User: The target is an XRE family transcriptional regulator from Corynebacterium, possibly just one domain of it. The binder is a nanobody, numbered sequentially along its chain.

Target: MGKTSVENFDAGKFRQIREAAGLSVTDLAKQSGISRGAISQWENGISTPSVARLTAVLAVLDSHASEVLDVVPTDFDLRTLRILSGLTRSDVATFLKLSESGWGDIERGTTPLSVARIEPLSKLLGTDQTTIVRAAQRTIDNNR

Starting nanobody: EVQLVESGGGLVQAGGSLRLSCVASGISSLSSNAAWYRQPPGNERDWVATINGLGTNYADSVKGRFTVSRDNAKNTLYLQMNSLEPEDTATYYCWDVLASIWGQGTLVTVSS

Backbone model:
């Protein structure tokens, strides 16, 4: 089973949020159940967390993965929304009744997201339709 | 095996509050994409709220009244429901996309 790493993870923002909460790396590890070594590697830029592990750690900090990327939320593309939602390309493709390559083309920006898929995708990703439309346009703009 | 157990439902008068809990058994669940749904009597299951890496999001009908949160130390998802209305009467379910299963739910009845 493959894992989904958080693209554009900003180690500095992550460290700042931990420090603002007043927790050491050891404290955060104890409270989140994620090893101290893993958290240290994220903060030092040695490795990039999976969405699942980052979400677990940020829950202790009362924060969300969207707050620790070097891309602002208004610039998120569809791939970023999917990754932060904790879903694989296969998950989205299955839900939208697309082939995995069909969703891949949409996520790469070579095929537009159809209007009919906006609402189902917003429900699947747990966000509003305006966010989906903005991300779809960003996906097209970024791919060129 | 992941199992989801909802609790905290009951009978409450309109304007009241309840806090629902969902405990996951199985270590890796309720991590990245967790949600609350509800099924009103005689109706389909409707989305209520989601918490994931994007933050929190709510159905329009509950915005400002309901708050989803989580406690990973207890592997628990919460739904704080305030200013309850009779239309909120439903069986409430938690759901985790990775678990792909539903629990038994917890019944919330809001009387006028």
């Amino acid at each position: 089973m493959g894992k989904t790493s958080v693209e554009n993870f900003d180690a500095g923002k992550f460290r700042q949020i931990r420090e603002a909460a007043g927790l050491s790396v050891t404290d955060l590890a104890k409270q989140s159940g994620i090893s101290r070594g893993a958290i240290s590697q994220w903060e030092n830029g040695i490795s990039t967390p999976s969405v699942a592990r980052l979400t677990a750690v940020l829950a202790v900090l009362d924060s969300h993965a969207s707050e620790v990327l070097d891309v602002v939320p208004t610039d998120f593309d569809l791939r970023t929304l999917r990754i932060l939602s904790g879903l694989t390309r296969s998950d989205v493709a299955t839900f939208l009744k697309l082939s995995e390559s069909g969703w891949g083309d949409i996520e790469r920006g070579t095929t537009p997201l159809s209007v009919a898929r906006i609402e189902p995708l917003s429900k699947l990703l747990g966000t509003d339709q305006t966010t989906i439309v903005r991300a779809a346009q960003r996906t097209i703009d970024n791919n060129r | 095996e992941v199992q989801l157990v909802e609790s905290g439902g009951g009978l409450v008068q309109a304007g009241g509050s309840l806090r629902l809990s969902c405990v996951a058994s199985g270590i890796s669940s309720l991590s990245s994409n967790a949600a609350w749904y509800r099924q009103p009597p005689g109706n389909e299951r409707d989305w209520v709220a989601t918490i994931n890496g994007l933050g929190t999001n709510y159905a329009d009908s509950v915005k400002g009244r309901f708050t989803v949160s989580r406690d990973n130390a207890k592997n628990t998802l919460y739904l704080q429901m305030n200013s309850l209305e009779p239309e909120d009467t439903a069986t409430y379910y938690c759901w985790d996309v990775l678990a792909s299963i539903w629990g038994q739910g917890t019944l919330v009845t809001v009387s006028s």

Where is the site?

Model: It spans target helix residues such as Thr55, Ala65, Ser66, Leu81, Leu84, Ser85, Leu124 and Leu125, and loop residues including His64, Gly86, Leu87, Gly126 and Thr127. All structures and outcomes here are computed, and none is measured. Each design is compared with the reference, the best so far, and its edit is kept only if it does better.

User: In CDR1, binder Asn33 packs against target Ser85 and hydrogen-bonds to its backbone. What is the expected effect of Asn33→Tyr?

Model: It is expected to diminish binding. No reliable pose emerges, so the cause is uncertain; the ring may not settle in this version of the loop.

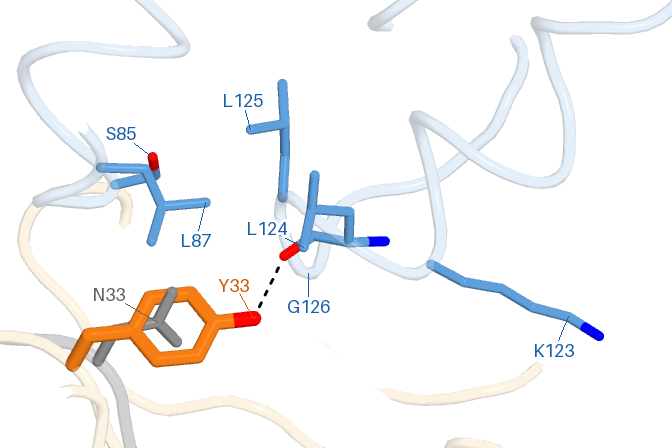
Asn33→Tyr near target Ser85, Leu124 and Gly126, with the old side chain gray, the new one orange and target residues blue. In every panel, a dashed line is a polar contact in that particular model; the text goes by what most predictions agree on, which may be fewer bonds.

User: In CDR2, binder Thr56 only grazes target His64. Does Thr56→Val reduce binding?

Model: Yes, predicted binding falls, and the placement becomes uncertain. Valine has a similar shape, so the missing hydroxyl may matter, though the contacts don't show how.

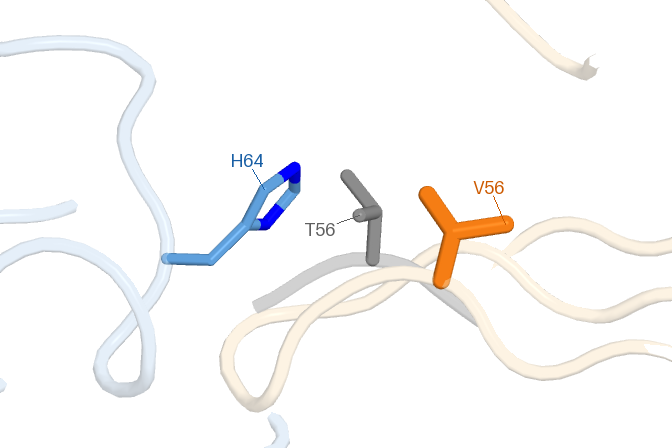
Thr56→Val beside target His64.

User: Binder Gly55 also brushes target His64. Predict the consequence of Gly55→Tyr for target engagement.

Model: Probably weaker engagement, with no dependable pose. Glycine may allow a CDR2 turn that tyrosine would strain.

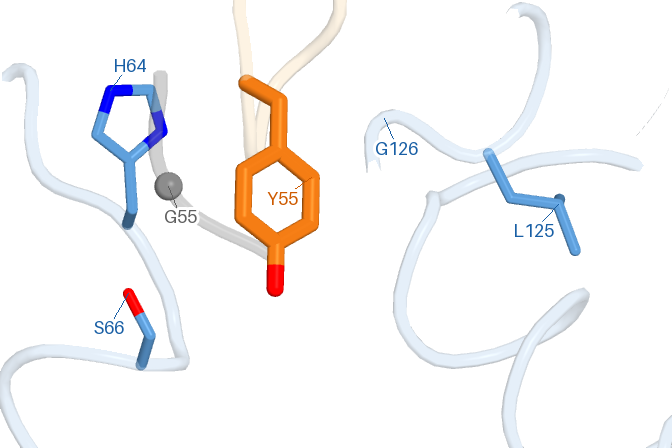
Gly55→Tyr near target His64, Ser66 and Leu125.

User: Back at binder Asn33, bonded to target Ser85, what should Asn33→Ala do?

Model: It is expected to weaken binding. The arrangement is unresolved, but a methyl group cannot replace the amide's hydrogen bonding, which may be the cost.

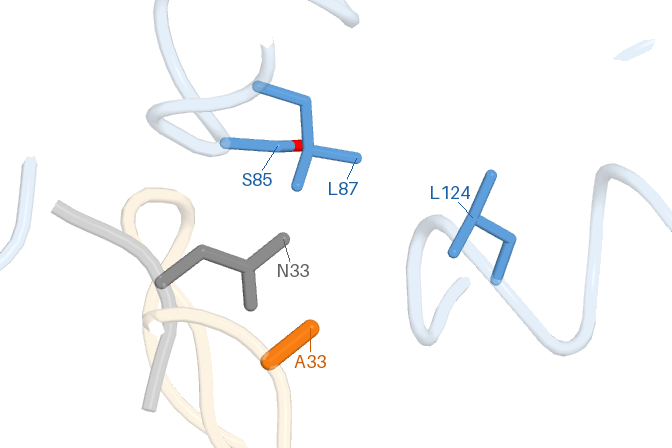
Asn33→Ala near target Ser85, Leu87 and Leu124.

User: Binder Asn57 lies against target Gly126 and Thr127, hydrogen-bonding to their backbone. Does Asn57→Phe reduce binding?

Model: Yes, the prediction is lower, without a trustworthy pose. Exposed loop backbone plausibly suits an amide better than a nonpolar ring.

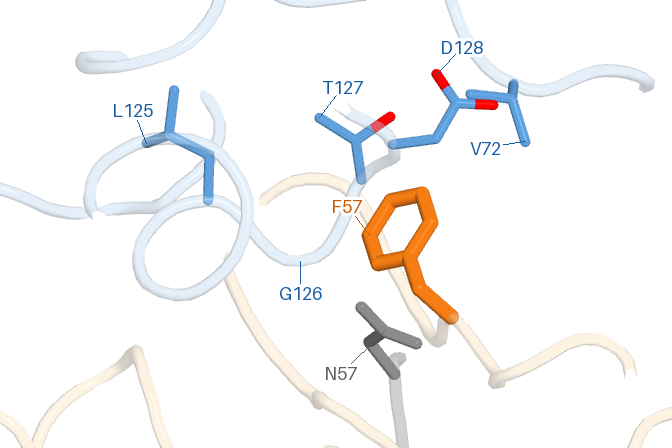
Asn57→Phe near target Gly126, Thr127 and Asp128.

User: Binder Leu54 rests on target Phe76, Leu81 and Leu84. What do you predict for Leu54→Phe?

Model: Probably weaker engagement. The nanobody finds no clear placement. This patch is hydrophobic, but a rigid ring may be too bulky for it.

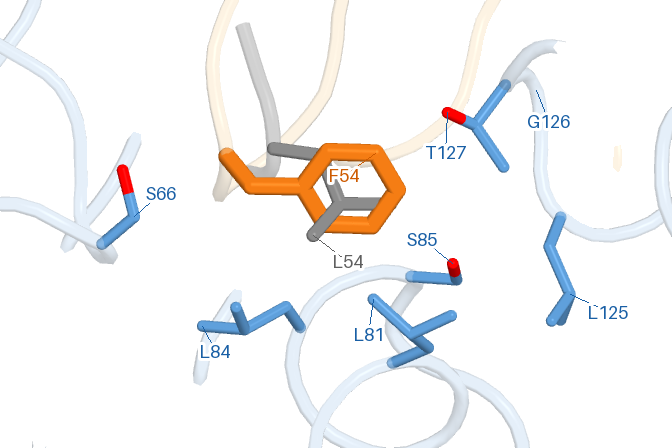
Leu54→Phe near target Leu81, Leu84 and Leu125.

User: What is expected if Asn33→Ile replaces the binder amide that bonds to target Ser85?

Model: Diminished binding is expected, again with an unsettled pose. Like alanine, isoleucine has no polar group to offer the target backbone, a possible explanation.

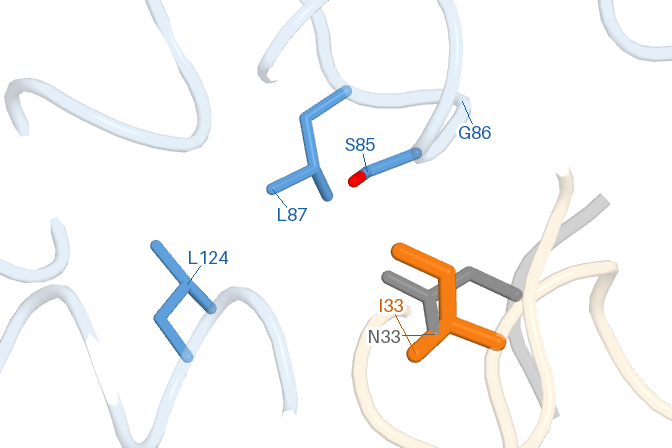
Asn33→Ile near target Ser85, Gly86 and Leu87.

User: Binder Asn52 touches target Ser85 and hydrogen-bonds to the backbone of target Leu125. Does Asn52→Lys reduce binding?

Model: Yes, it is predicted to, and no convincing pose forms. A long, charged side chain may fit poorly where a short amide meets the backbone.

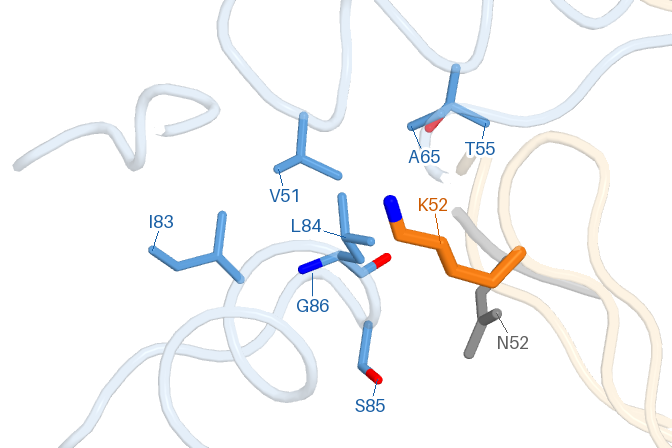
Asn52→Lys laid onto the earlier design's pose, near target Leu84, Ser85 and Gly86.

User: Binder Ala34, in CDR1, has no lasting contact with the target. Predict the consequence of Ala34→Leu.

Model: Probably much stronger engagement, and this design becomes the reference. Leu34 makes no lasting contact either. Binder Leu98 gains packing on target Gly86, while binder Asn52 loses its packing on target Ser85, binder Asn57 its bond to target Gly126, and binder Val97 its hold on target Leu87. These shifts don't explain the gain. Leucine may fill space within the nanobody and steady its loops.

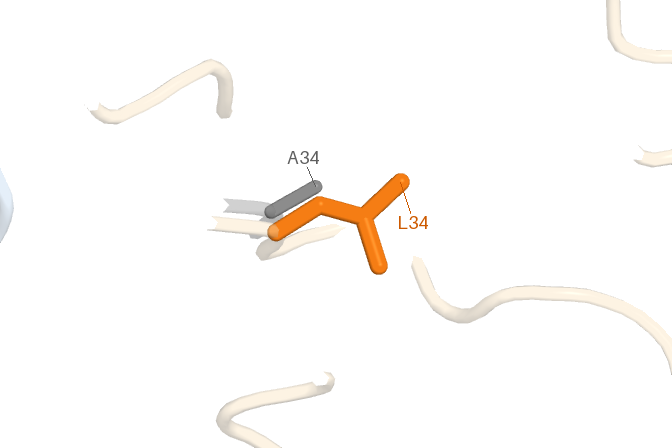
Ala34→Leu, with no target residue close enough to draw.

User: With Leu34 in place, binder Asn52 still bonds to the backbone of target Leu125. What is the expected effect of Asn52→Tyr?

Model: It is expected to diminish binding greatly, leaving no credible pose. Together with lysine, this suggests the position has little room and depends on its compact amide.

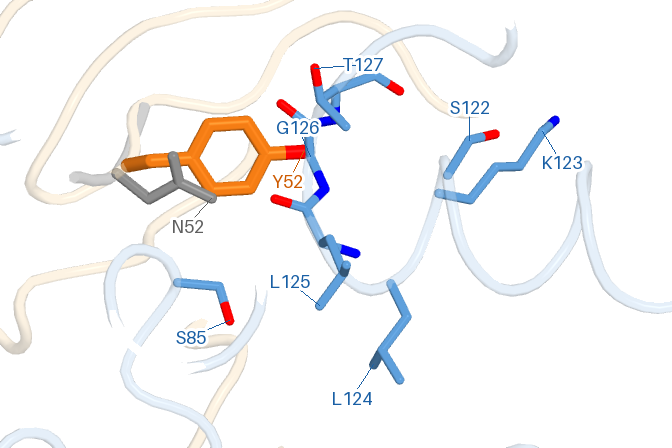
Asn52→Tyr laid onto the earlier design's pose, near target Ser85, Leu125 and Gly126.

User: Binder Asn33 keeps its bond to the backbone of target Ser85. Does Asn33→Tyr reduce binding in this reference?

Model: No, it increases predicted binding, so the reference now carries Leu34 and Tyr33. The tyrosine packs against target Ser85, Leu124 and Leu125 and hydrogen-bonds to the backbone of target Leu124 and Gly126. Binder Asn52 also regains its packing on target Ser85. A ring with a polar tip seems to suit leucines bordered by exposed backbone. The same edit fares worse beside binder Ala34, so Leu34 may position the loop to use it.

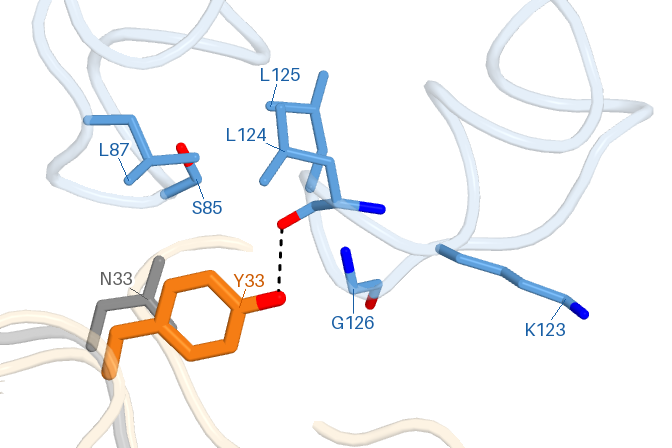
Asn33→Tyr near target Ser85, Leu124, Leu125 and Gly126.

User: Binder Tyr33 now reaches from target Ser85 to Gly126. Predict the consequence of Tyr33→Gly.

Model: Probably far weaker engagement. Glycine makes no sustained target contact. Binder Leu54 picks up target Phe76 and binder Val97 picks up target Leu87, but these apparently cannot replace the ring and its hydroxyl.

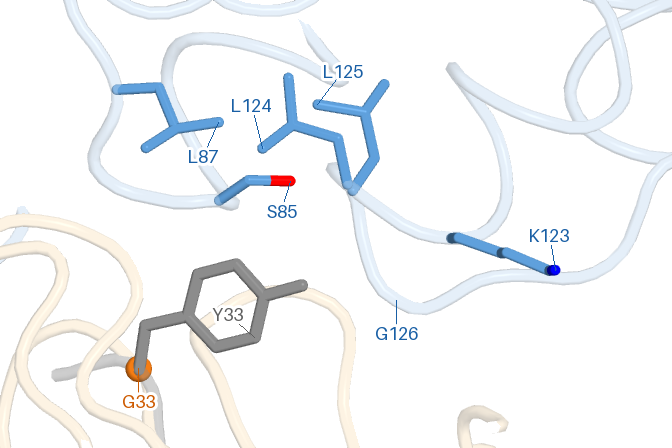
Tyr33→Gly near target Ser85, Leu124, Leu125 and Gly126.

User: In the reference, binder Leu54 sits against target Leu81, Leu84 and Thr127. What is expected of Leu54→Val?

Model: It is expected to diminish binding. Valine keeps target Leu81 and Leu84, and its backbone hydrogen-bonds to target Ser66, but it no longer packs on Thr127. Binder Asn52 also loses its packing on target Ser85. Valine is probably too short to fill the space.

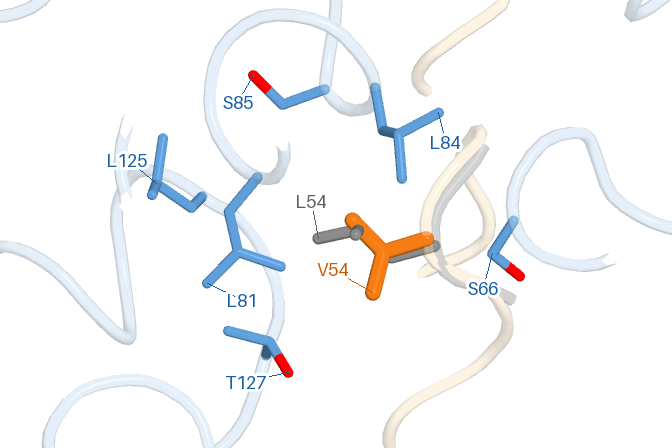
Leu54→Val near target Ser66, Leu81, Leu84 and Thr127.

User: Binder Gly53 makes backbone-to-backbone hydrogen bonds with target Ala65, Ser66 and Leu84. Does Gly53→Thr reduce binding?

Model: Yes, predicted binding drops sharply, and the pose becomes unreliable. Such a close approach between backbones likely leaves no room for a branched side chain.

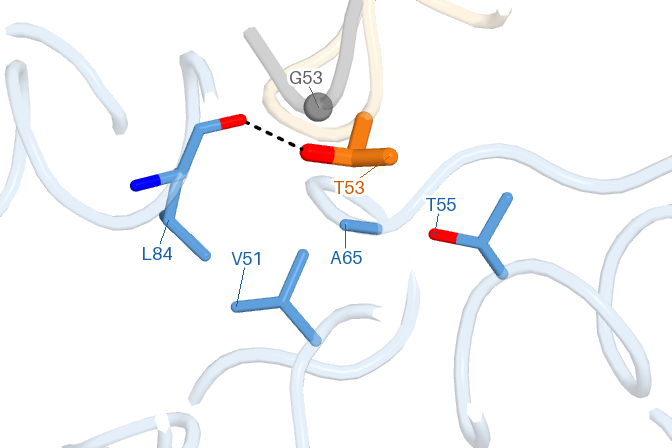
Gly53→Thr near target Thr55, Ala65 and Leu84.

User: Binder Tyr33 covers target Ser85, Leu124 and Leu125 and bonds to nearby backbone. What do you predict for Tyr33→Glu?

Model: Probably much weaker engagement. Glutamate only skims those residues. Binder Asn57 gains packing on target Gly126, while binder Ile51 loses target His64. A carboxylate likely suits neither the leucines nor the backbone carbonyls, to which it cannot donate a hydrogen bond.

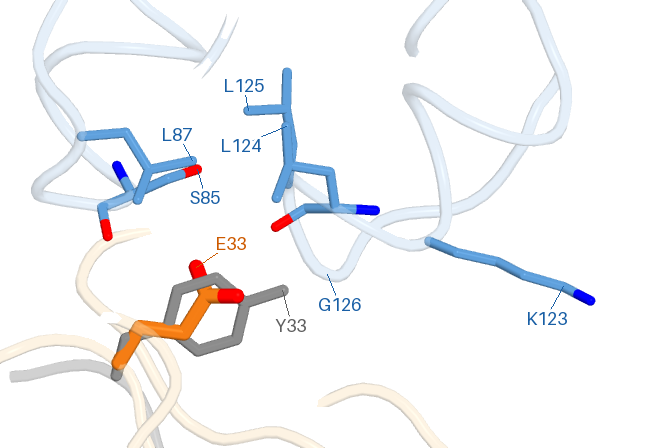
Tyr33→Glu near target Ser85, Leu124, Leu125 and Gly126.

User: In CDR3, binder Leu98 leans on target Gly86 and Leu87. What is the expected effect of Leu98→Trp?

Model: It is expected to diminish binding severely, with no well-defined pose. The broad indole may be too large to lie against this target loop.

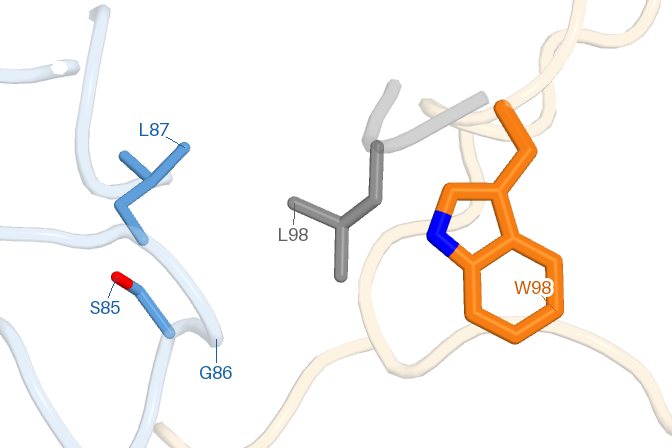
Leu98→Trp laid onto the earlier design's pose, near target Ser85, Gly86 and Leu87.

User: Binder Leu54 contacts target Leu81, Leu84 and Thr127. Does Leu54→Ile reduce binding?

Model: No, it increases predicted binding, and Ile54 joins the reference. Isoleucine keeps those contacts, adds target Leu125, and hydrogen-bonds through its backbone to target Ser66. Valine makes that bond too, so the gain probably comes from fuller packing, with leucine's volume in a better-fitting shape.

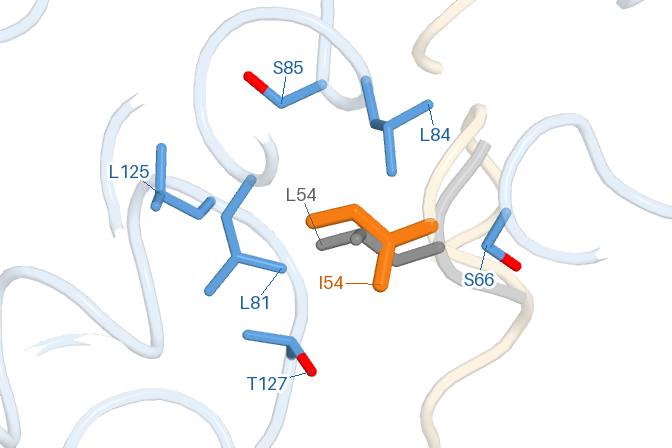
Leu54→Ile near target Ser66, Leu81, Leu84, Leu125 and Thr127.

User: Binder Ile54 nestles among target Leu81, Leu84, Leu125 and Thr127, with its backbone bonded to target Ser66. Predict the consequence of Ile54→Gly.

Model: Probably far weaker engagement, and the nanobody has no assured placement. Removing the side chain presumably leaves the hydrophobic patch unfilled.

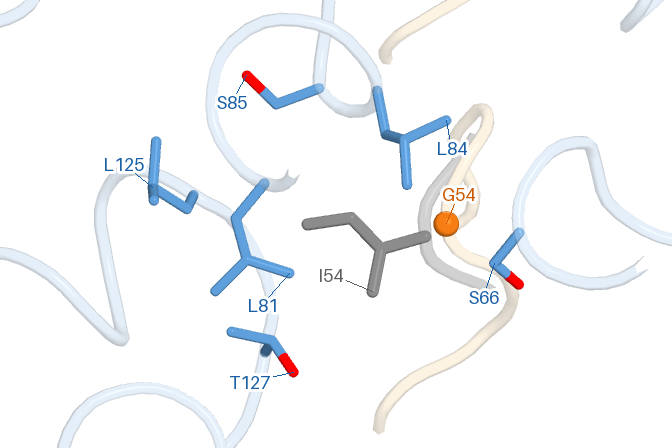
Ile54→Gly laid onto the earlier design's pose, near target Leu81, Leu84 and Leu125.

User: Which design is best overall?

Model: The one carrying Asn33→Tyr + Ala34→Leu + Leu54→Ile. It is predicted to bind far better than the start, and its interface is modelled with confidence.

Final nanobody: EVQLVESGGGLVQAGGSLRLSCVASGISSLSSYLAWYRQPPGNERDWVATINGIGTNYADSVKGRFTVSRDNAKNTLYLQMNSLEPEDTATYYCWDVLASIWGQGTLVTVSS

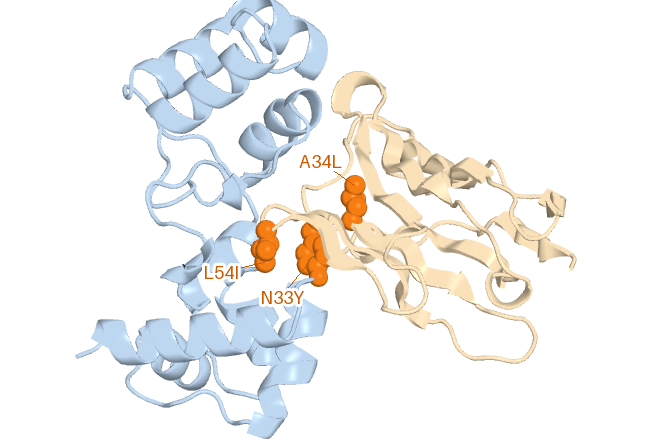
The whole final complex, with the target pale blue, the binder pale orange and the side chains that differ from the start as orange spheres.

User: What does this target want from a binder?

Model: The predictions favor a close-fitting CDR2: binder Asn52 bonding to the backbone of target Leu125, Gly53 meeting the backbone of target Ala65, Ser66 and Leu84, and Ile54 filling the patch around target Leu81, Leu84 and Leu125.

In CDR1 they favor tyrosine at binder position 33, offering a ring to target Leu124 and Leu125 and a hydroxyl to nearby backbone, but only alongside binder Leu34, which seems to act indirectly. In CDR3, binder Leu98 covers target Gly86 and Leu87. Binder Ser32, Ile51, Arg70 and Asn72 also touch the target, though their importance is untested.

On the binder, the predictions disfavor bulk at 52, 53 and 98, a ring or a shorter side chain at 54, and glycine or glutamate at 33. They also favor keeping Gly55, Thr56 and Asn57, although edits there are tested only on the starting nanobody, and position 33 shows that a neighboring edit can reverse an outcome.